Fitting a helical minibinder to a YadA-like protein

The target is a YadA-like family protein from Gammaproteobacteria, and the sequence used here may be just one domain of it.

Target sequence: MGAIDDRVTNLGDQMQQAFYDTNQRIDDVKKHANAGIAAAMALEAAPYLAGKYTYAVGAAYHGGENAVGVTLRKTADNGRWSLSGGVAAASQGDPSFRVGLSGSFN

The binder is an 89-residue miniprotein with three helices.

Starting sequence: DLAEFFRRLMRLMVQFMDEAVDVLDRLEKSGDREAMRREAANMVRSMENAFRSEFERMREAYEKNRNRRDRLEAFAEAAREMLRFIARQ

The predicted pose of the binder on its target:
């Protein structure tokens, strides 16, 4: 039994471990992606009310992952534009935020 | 702690909203559309930088808390406090 047989066995074990590690990374990426989608879904639109701050709270589920979010909106006194912002936390990954500007025509 | 991290992010959002509303209102009244577009882009970029900076400062504490229930509970606590604050306004 030679050193070559030991080297072939060790390479085989290393290859199997690499496949296993890669599959774990793929699964982790899927979980983080699904959680990010859940976070985006949880950012519910707050109502438009002229001259007011308004809010919304949301929760979402996607692909086995959960998220909750809060949105805040300020609509101008004349009602012509709104600024919104939101923060969400999901069961996986970093927190999310967004901002948006919207308006209307007469 | 984790709830404090979420409270800081939410306060950052509220501060951004207050400042941005004032600037956009003035620019809309001025009628200068190019200035309004430019300032809106700057505000988004500034908010993104502030948010990322705050998260990086607290990243270690956030990642140590692997229990997803603790994360969602901390977020809910911070959200309740922010909503109470807004309701007093």
């Amino acid at each position: 039994m030679g050193a070559i047989d030991d080297r072939v066995t060790n390479l085989g074990d290393q290859m199997q471990q690499a496949f296993y590690d890669t599959n774990q990374r793929i699964d982790d990426v899927k979980k983080h992606a699904n959680a990010g989608i859940a976070a985006a879904m949880a950012l519910e639109a707050a109502p438009y009310l002229a001259g007011k701050y308004t809010y919304a709270v949301g929760a979402a589920y996607h692909g086995g992952e959960n998220a909750v979010g809060v949105t805040l909106r300020k609509t101008a006194d004349n009602g012509r534009w709104s600024l919104s912002g939101g923060v969400a936390a999901a069961s996986q990954g970093d927190p999310s935020f967004r901002v948006g500007l919207s308006g209307s025509f007469n | 702690d984790l709830a404090e991290f979420f409270r800081r992010l939410m306060r950052l959002m509220v501060q951004f909203m207050d400042e941005a509303v004032d600037v956009l209102d003035r620019l809309e009244k001025s009628g200068d559309r190019e200035a309004m577009r430019r300032e809106a882009a700057n505000m988004v970029r500034s908010m993104e930088n502030a948010f990322r900076s705050e998260f990086e400062r607290m990243r270690e504490a956030y990642e140590k808390n692997r229990n997803r229930r603790d994360r969602l509970e901390a977020f809910a606590e911070a959200a309740r406090e922010m909503l109470r604050f807004i309701a007093r306004q």

The site is a stretch of beta strands and their connecting loops. The target's strands mix hydrophobic residues such as Leu72, Val87 and Phe97 with small glycines and alanines, while its loops carry polar residues such as Asn78 and Asp94.

Every structure and binding effect described here is computed rather than measured. Each design makes one or more swaps in the incumbent, the best binder so far, and is compared with it.

Q: What does L9N do in the binder's first helix?

A: It is predicted to be damaging. Leu9 only grazes the target's Val87, yet with asparagine the binder cannot be placed reliably. A polar amide may disturb hydrophobic packing here, possibly within the binder itself. The starting design remains the incumbent.

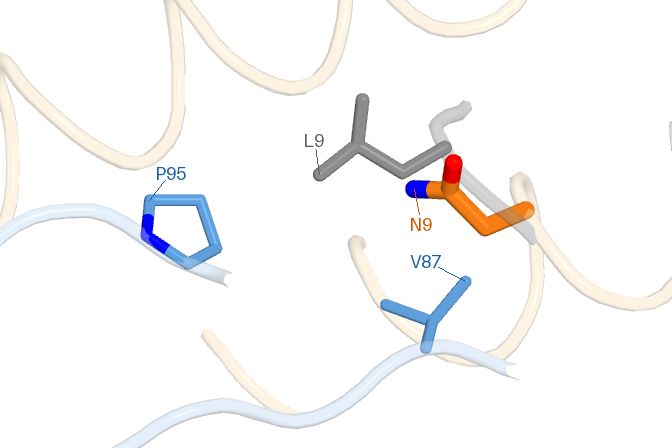
L9N, with the old side chain in gray, the new one in orange, and target residues Val87 and Pro95 in blue. Only one of the repeated predictions is pictured each time, with dashes for its possible hydrogen bonds; the description keeps to bonds found in a majority of the models.

Q: How about E28D, farther along that helix?

A: This swap is predicted to be advantageous and is carried forward. Glu28 forms a salt bridge with the target's Arg80 and a hydrogen bond to its Trp81. Asp28 keeps the bridge, rests against that tryptophan and hydrogen-bonds to target Asn78. Elsewhere, binder Arg71 gains a hydrogen bond to the backbone of target Gly93. The shorter side chain may position the same negative charge better against the polar loop.

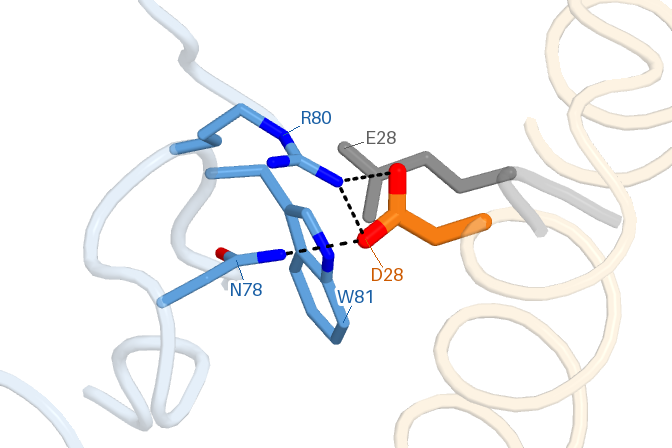
E28D beside the target's Asn78, Arg80 and Trp81.

Q: What happens with R59Q in the second helix?

A: It is predicted to be tolerated, and the incumbent stays. Arg59 pairs with the target's Asp94, whereas neutral glutamine finds no lasting partner. That salt bridge seems to contribute little, as is common where water competes for the charges.

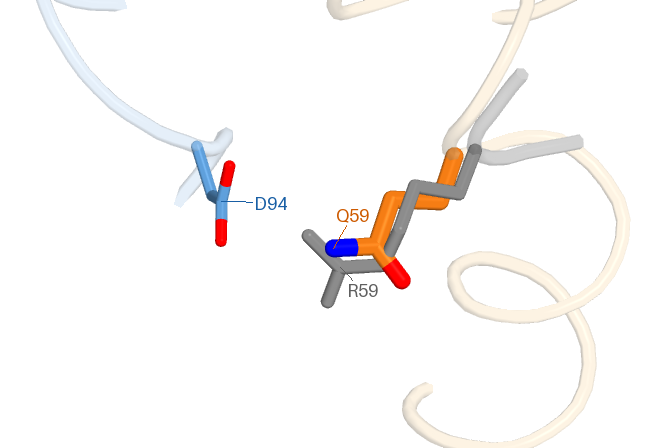
R59Q near the target's Asp94.

Q: How does F75L fare in the third helix?

A: The change is predicted to be damaging. Phe75 spans two target strands, covering Val68, Gly69 and Val70 on one and Val87, Ala88 and Ala89 on the other. Of those target residues, leucine keeps only Val68 and Ala89, shifting toward Ala90 and Ser91. A broad ring probably fills the space above glycine and alanine better than a branched chain does.

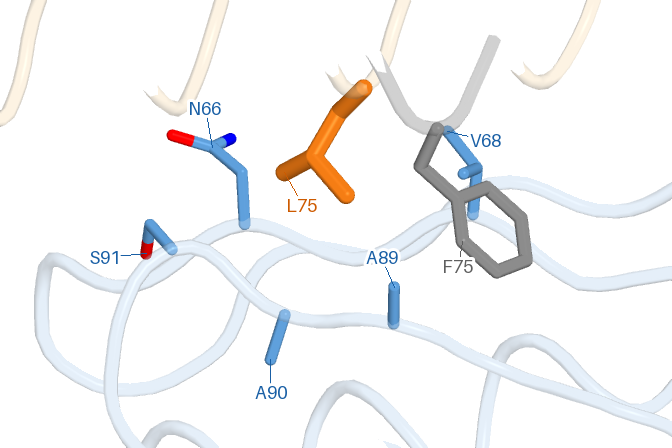
F75L, with the old binder laid onto the new pose, near target Val68, Ala89, Ala90 and Ser91.

Q: What does L9F bring to the first helix?

A: It is predicted to be damaging. In the incumbent, Leu9 touches target Pro95, while Phe9 reaches target Val87 and Phe97 instead. Meanwhile, binder Val44 loses target Val99, and binder Tyr62 loses its hydrogen bond to the backbone of target Gly93. The ring may make room for itself at the second helix's expense.

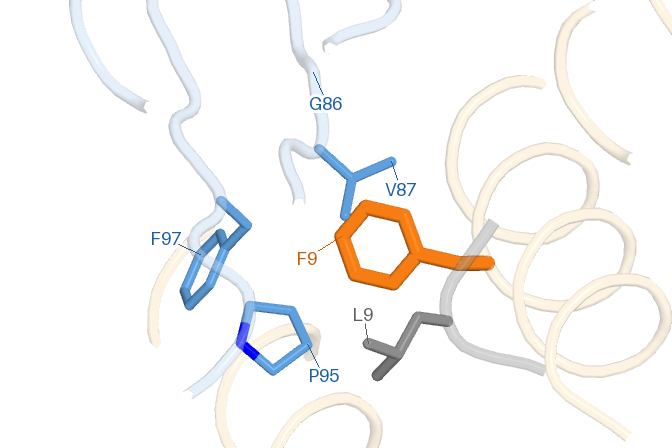
L9F among target residues Gly86, Val87, Pro95 and Phe97.

Q: And F51W, in the second helix?

A: This design is also predicted to be damaging. Tryptophan keeps Phe51's contact with target Phe97 and adds target Gly86 and Val87. However, the binder's Phe5, Phe6 and Met13 lose their respective contacts with the target's Pro95, Ala89 and Gly86. The larger ring may displace the first helix, so a local gain need not help the whole interface.

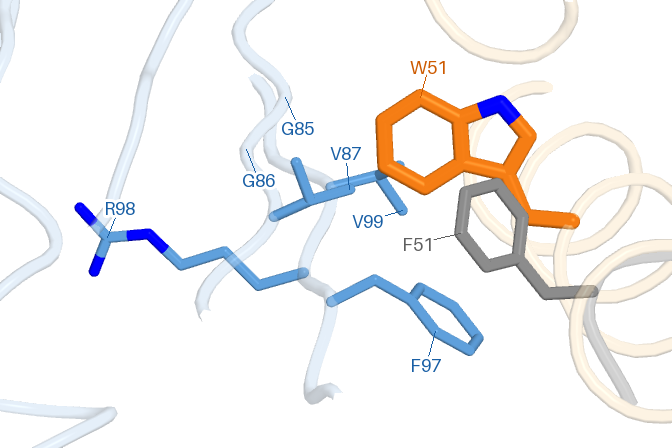
F51W with the target's Gly86, Val87, Phe97 and Val99.

Q: What is the effect of F5Y, near the start of the first helix?

A: The added hydroxyl is predicted to be damaging. Phe5 lies against target Pro95, but tyrosine holds no stable contact, and the binder's neighboring Phe6 moves from target Ala89 to Val87. A polar tip may be awkward to accommodate where the plain ring sits.

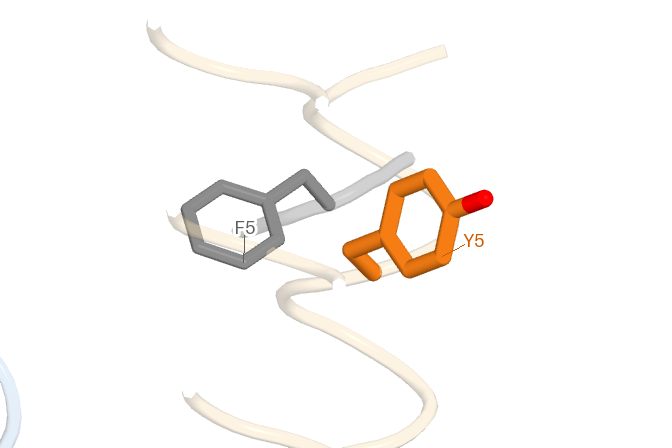
F5Y, with the old binder superimposed on the new pose and no target residue close enough to draw.

Q: Does R59K change anything in the second helix?

A: It is predicted to be tolerated, with no real gain. Lysine keeps the positive charge but not arginine's salt bridge to target Asp94. The bridge between binder Asp28 and target Arg80 also disappears, suggesting that neither pairing is essential. The incumbent keeps Arg59.

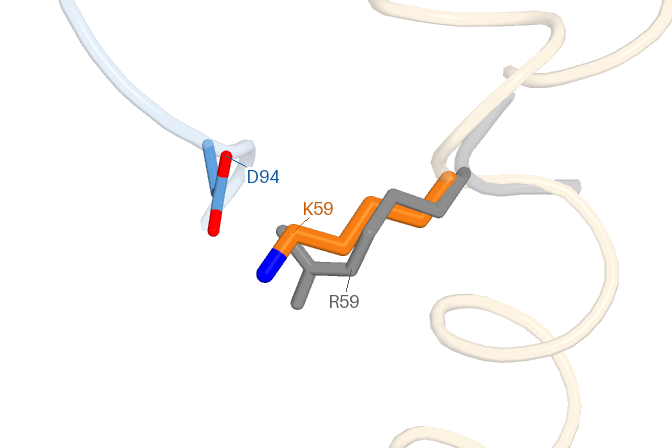
R59K next to target Asp94.

Q: What follows from D28S in the first helix?

A: This swap is predicted to be severely damaging. Asp28 engages the target's Asn78, Arg80 and Trp81, while the serine design has no dependable bound arrangement. Serine gives up both charge and reach, and this design alone cannot separate the two.

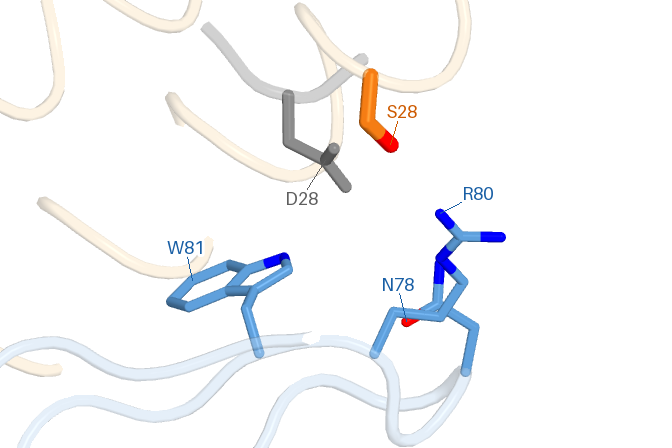
D28S with target residues Asn78, Arg80 and Trp81.

Q: How does the second helix take F55H?

A: Histidine is predicted to be tolerated, though it is not adopted. Phe55 touches the target's Asp94 and Pro95, and His55 keeps only the aspartate. Binder Arg59 loses its bridge to that aspartate, but binder Glu63 also no longer holds a like charge near it. These changes may roughly cancel.

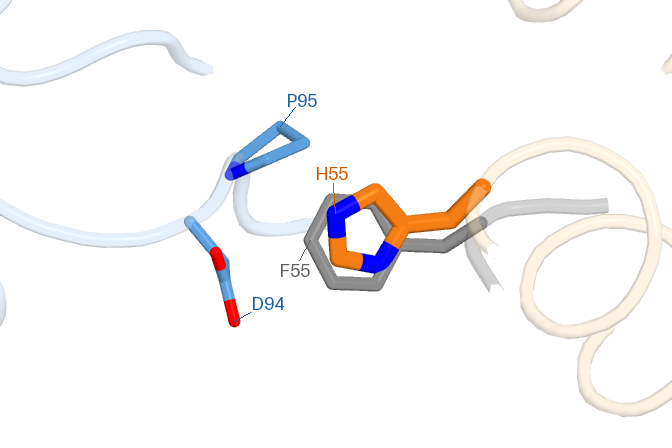
F55H beside the target's Asp94 and Pro95.

Q: What about D28E+F51M+F75L, one swap in each helix?

A: The combination is predicted to be damaging. Glu28 still engages the target's Asn78, Arg80 and Trp81, and Met51 still meets its Phe97. Leu75 again gives up much of the strand surface that phenylalanine covers. Both Glu28 and Leu75 are less favored in single comparisons, so they could explain the result, leaving the effect of F51M unknown.

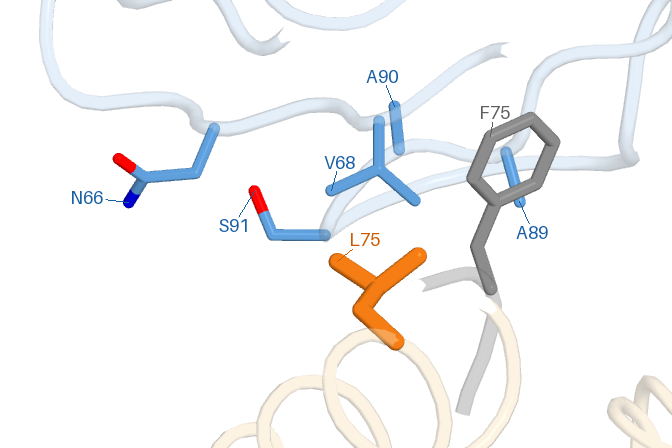
F75L near target Val68, Ala89 and Ala90, with the old binder overlaid on the new pose.

Q: What does D28N do in the first helix?

A: It is predicted to be severely damaging. In place of Asp28's contacts with target Asn78, Arg80 and Trp81, there is no trustworthy model of the complex. Asparagine is nearly the same size as aspartate but neutral. Since both acids fare much better than serine or asparagine, negative charge looks like the important property.

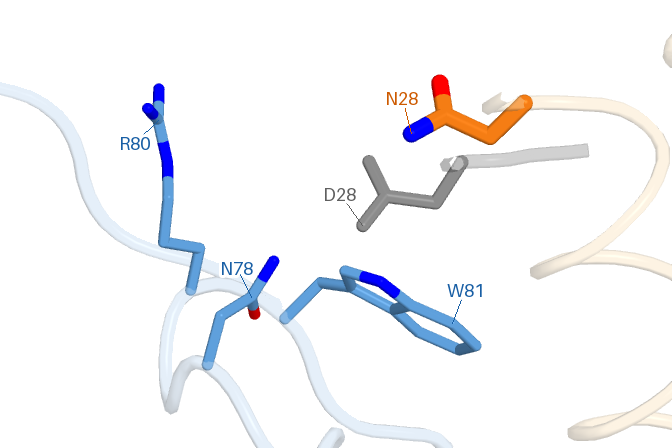
D28N near the target's Asn78, Arg80 and Trp81.

Q: How does E48D play out in the second helix?

A: It is predicted to be tolerated, leaving the incumbent in place. Both glutamate and aspartate lean against target Phe97, and no other contacts change. The length of this acid seems to matter little.

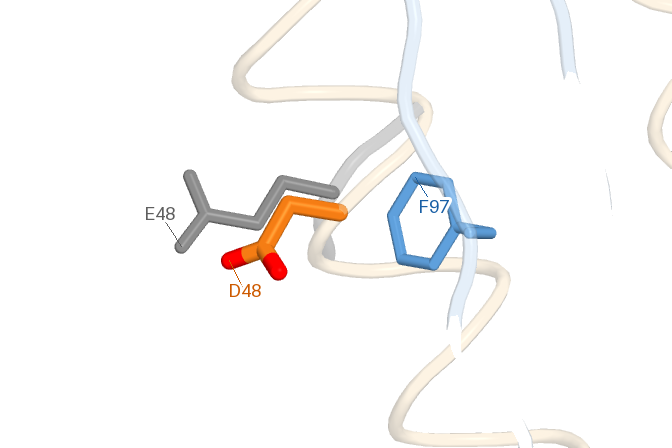
E48D alongside target Phe97.

Q: What happens with M17A, midway along the first helix?

A: The swap is predicted to be damaging. Met17 stretches across the target's Leu72, Arg73, Leu83 and Ser84, whereas alanine touches only its Lys74. The binder's Phe5 and Phe6 also lose their original contacts. A lone methyl group probably leaves this space underfilled and lets the helix shift.

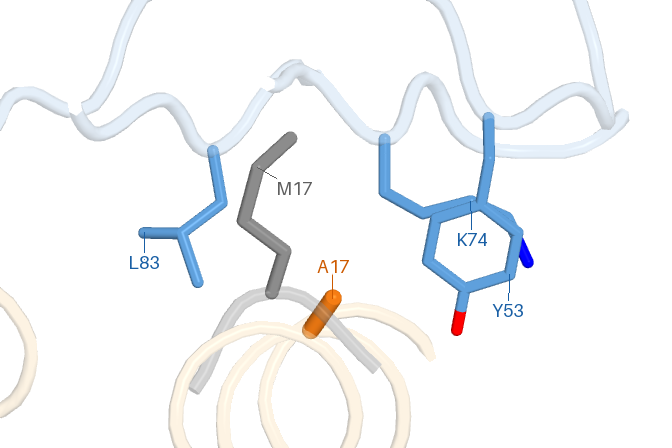
M17A, with the old binder laid onto the new pose, beside target Tyr53, Lys74 and Leu83.

Q: And M17I, at the same position?

A: Isoleucine is predicted to be advantageous and joins Asp28 in the new incumbent. It retains methionine's contacts with target Leu72 and Ser84, trading target Arg73 and Leu83 for Tyr53. Binder Val21 gains a contact with target Trp81, although binder Asp28 loses its salt bridge. Isoleucine may supply the hydrophobic bulk that alanine lacks in a less flexible form than methionine.

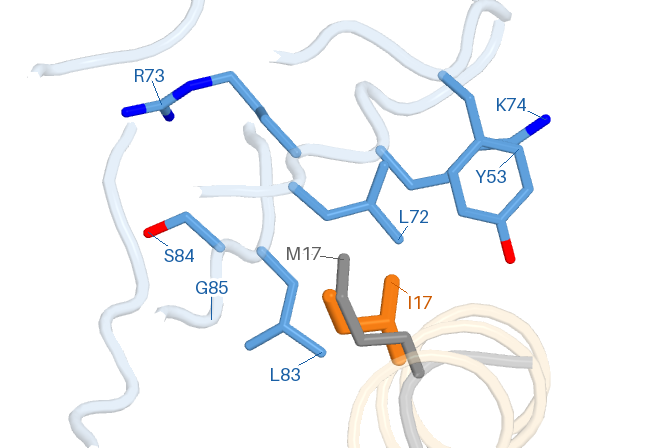
M17I among target residues including Tyr53, Leu72, Leu83 and Ser84.

Q: What comes of L9V+A20G+I86V, across the first and third helices?

A: Together they are predicted to be advantageous, and all three enter the incumbent. Val9 touches target Val87 where Leu9 touches target Pro95. Gly20, like alanine, only brushes target Leu83, and Val86 keeps isoleucine's contacts with target Tyr53 and Leu72. Binder Ile17 also reaches target Lys74. Each swap removes one carbon, which may let the helices settle more comfortably, but no single swap can take the credit.

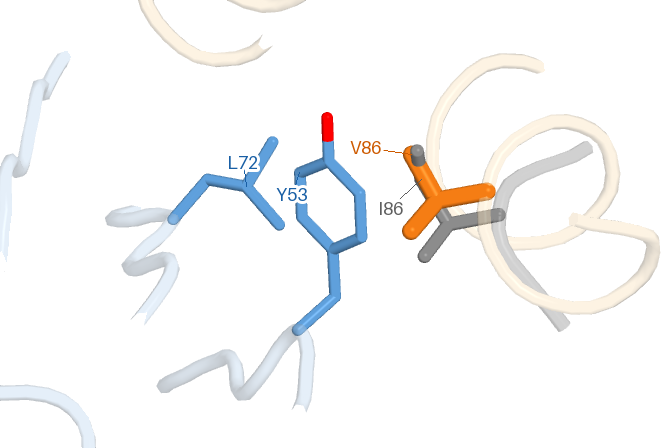
I86V beside the target's Tyr53 and Leu72.

Q: How does R59K fare in this incumbent's second helix?

A: Once more it is predicted to be tolerated, and it is not kept. Arg59 now makes only glancing contact with target Asp94, and lysine makes none that persists. There appears to be little here to lose.

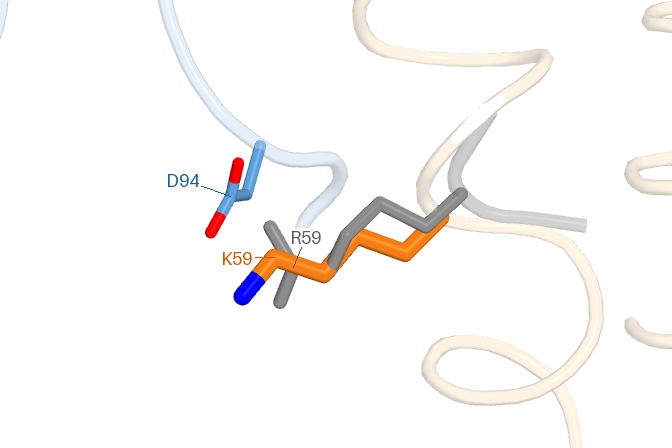
R59K shown with the target's Asp94.

Q: What does A76L do in the third helix?

A: The larger residue is predicted to be tolerated, without displacing the incumbent. Neither alanine nor leucine consistently touches the target, which may explain the indifference. Elsewhere, binder Ala79 gains target Val70, while binder Met13 loses target Leu72.

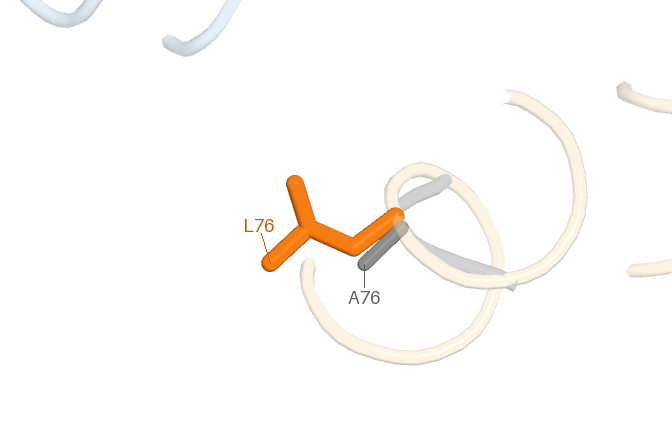
A76L, with no target residue near enough to be shown.

Q: What is the effect of V44L in the second helix?

A: It is predicted to be tolerated, so the incumbent stands. Leucine keeps valine's contact with target Val99 and extends to target Gly100, while binder Phe51 also picks up target Val99. The contacts do not explain why this extra packing brings no benefit.

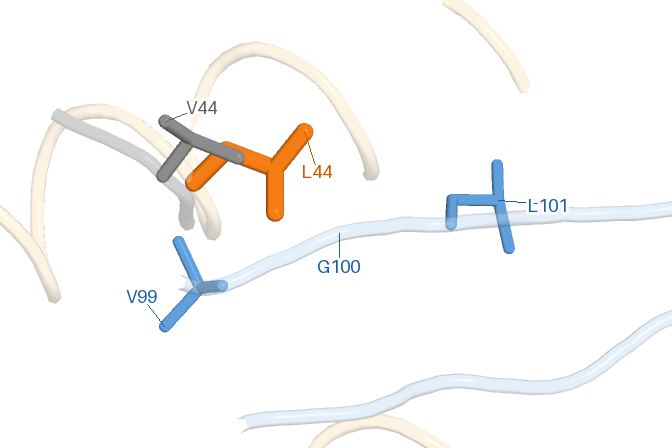
V44L near target residues Val99, Gly100 and Leu101.

The best design overall carries L9V+M17I+A20G+E28D+I86V. It is predicted to be far better than the starting binder, and its interface is modelled with confidence.

Final sequence: DLAEFFRRVMRLMVQFIDEGVDVLDRLDKSGDREAMRREAANMVRSMENAFRSEFERMREAYEKNRNRRDRLEAFAEAAREMLRFVARQ

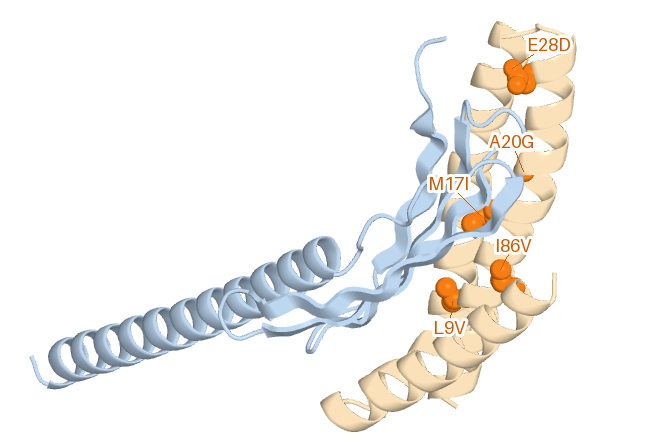
The final complex, with the target in pale blue, the binder in pale orange, and side chains that differ from the start as orange spheres.

The predictions favor a binder that covers the target's strands with closely fitted hydrophobic side chains. Binder Phe75 provides a broad ring over the patch around target Gly69 and Ala88. Binder position 17 needs bulk near target Leu72 and Ser84, with isoleucine preferred to methionine. The binder's Phe5 and Phe51 suit target Pro95 and Phe97, respectively, and binder position 9 favors a modest aliphatic residue. Valine there, along with Gly20 and Val86, is supported only as part of a set.

Beside the target's Asn78 and Trp81, the predictions favor an acid at binder position 28, preferably aspartate, even though its salt bridge to target Arg80 comes and goes. The final model also has hydrogen bonds from binder Asp18 to target Tyr53 and from binder Tyr62 to the backbone of target Gly93, though no swap tests them. Binder positions 44, 48, 55, 59 and 76 accept the swaps tried with little predicted effect.

Above all, the predictions argue against removing the binder's negative charge at position 28. They also disfavor shrinking position 17 to alanine or position 75 to leucine, adding polarity with Tyr5 or Asn9, and adding bulk with Phe9 or Trp51.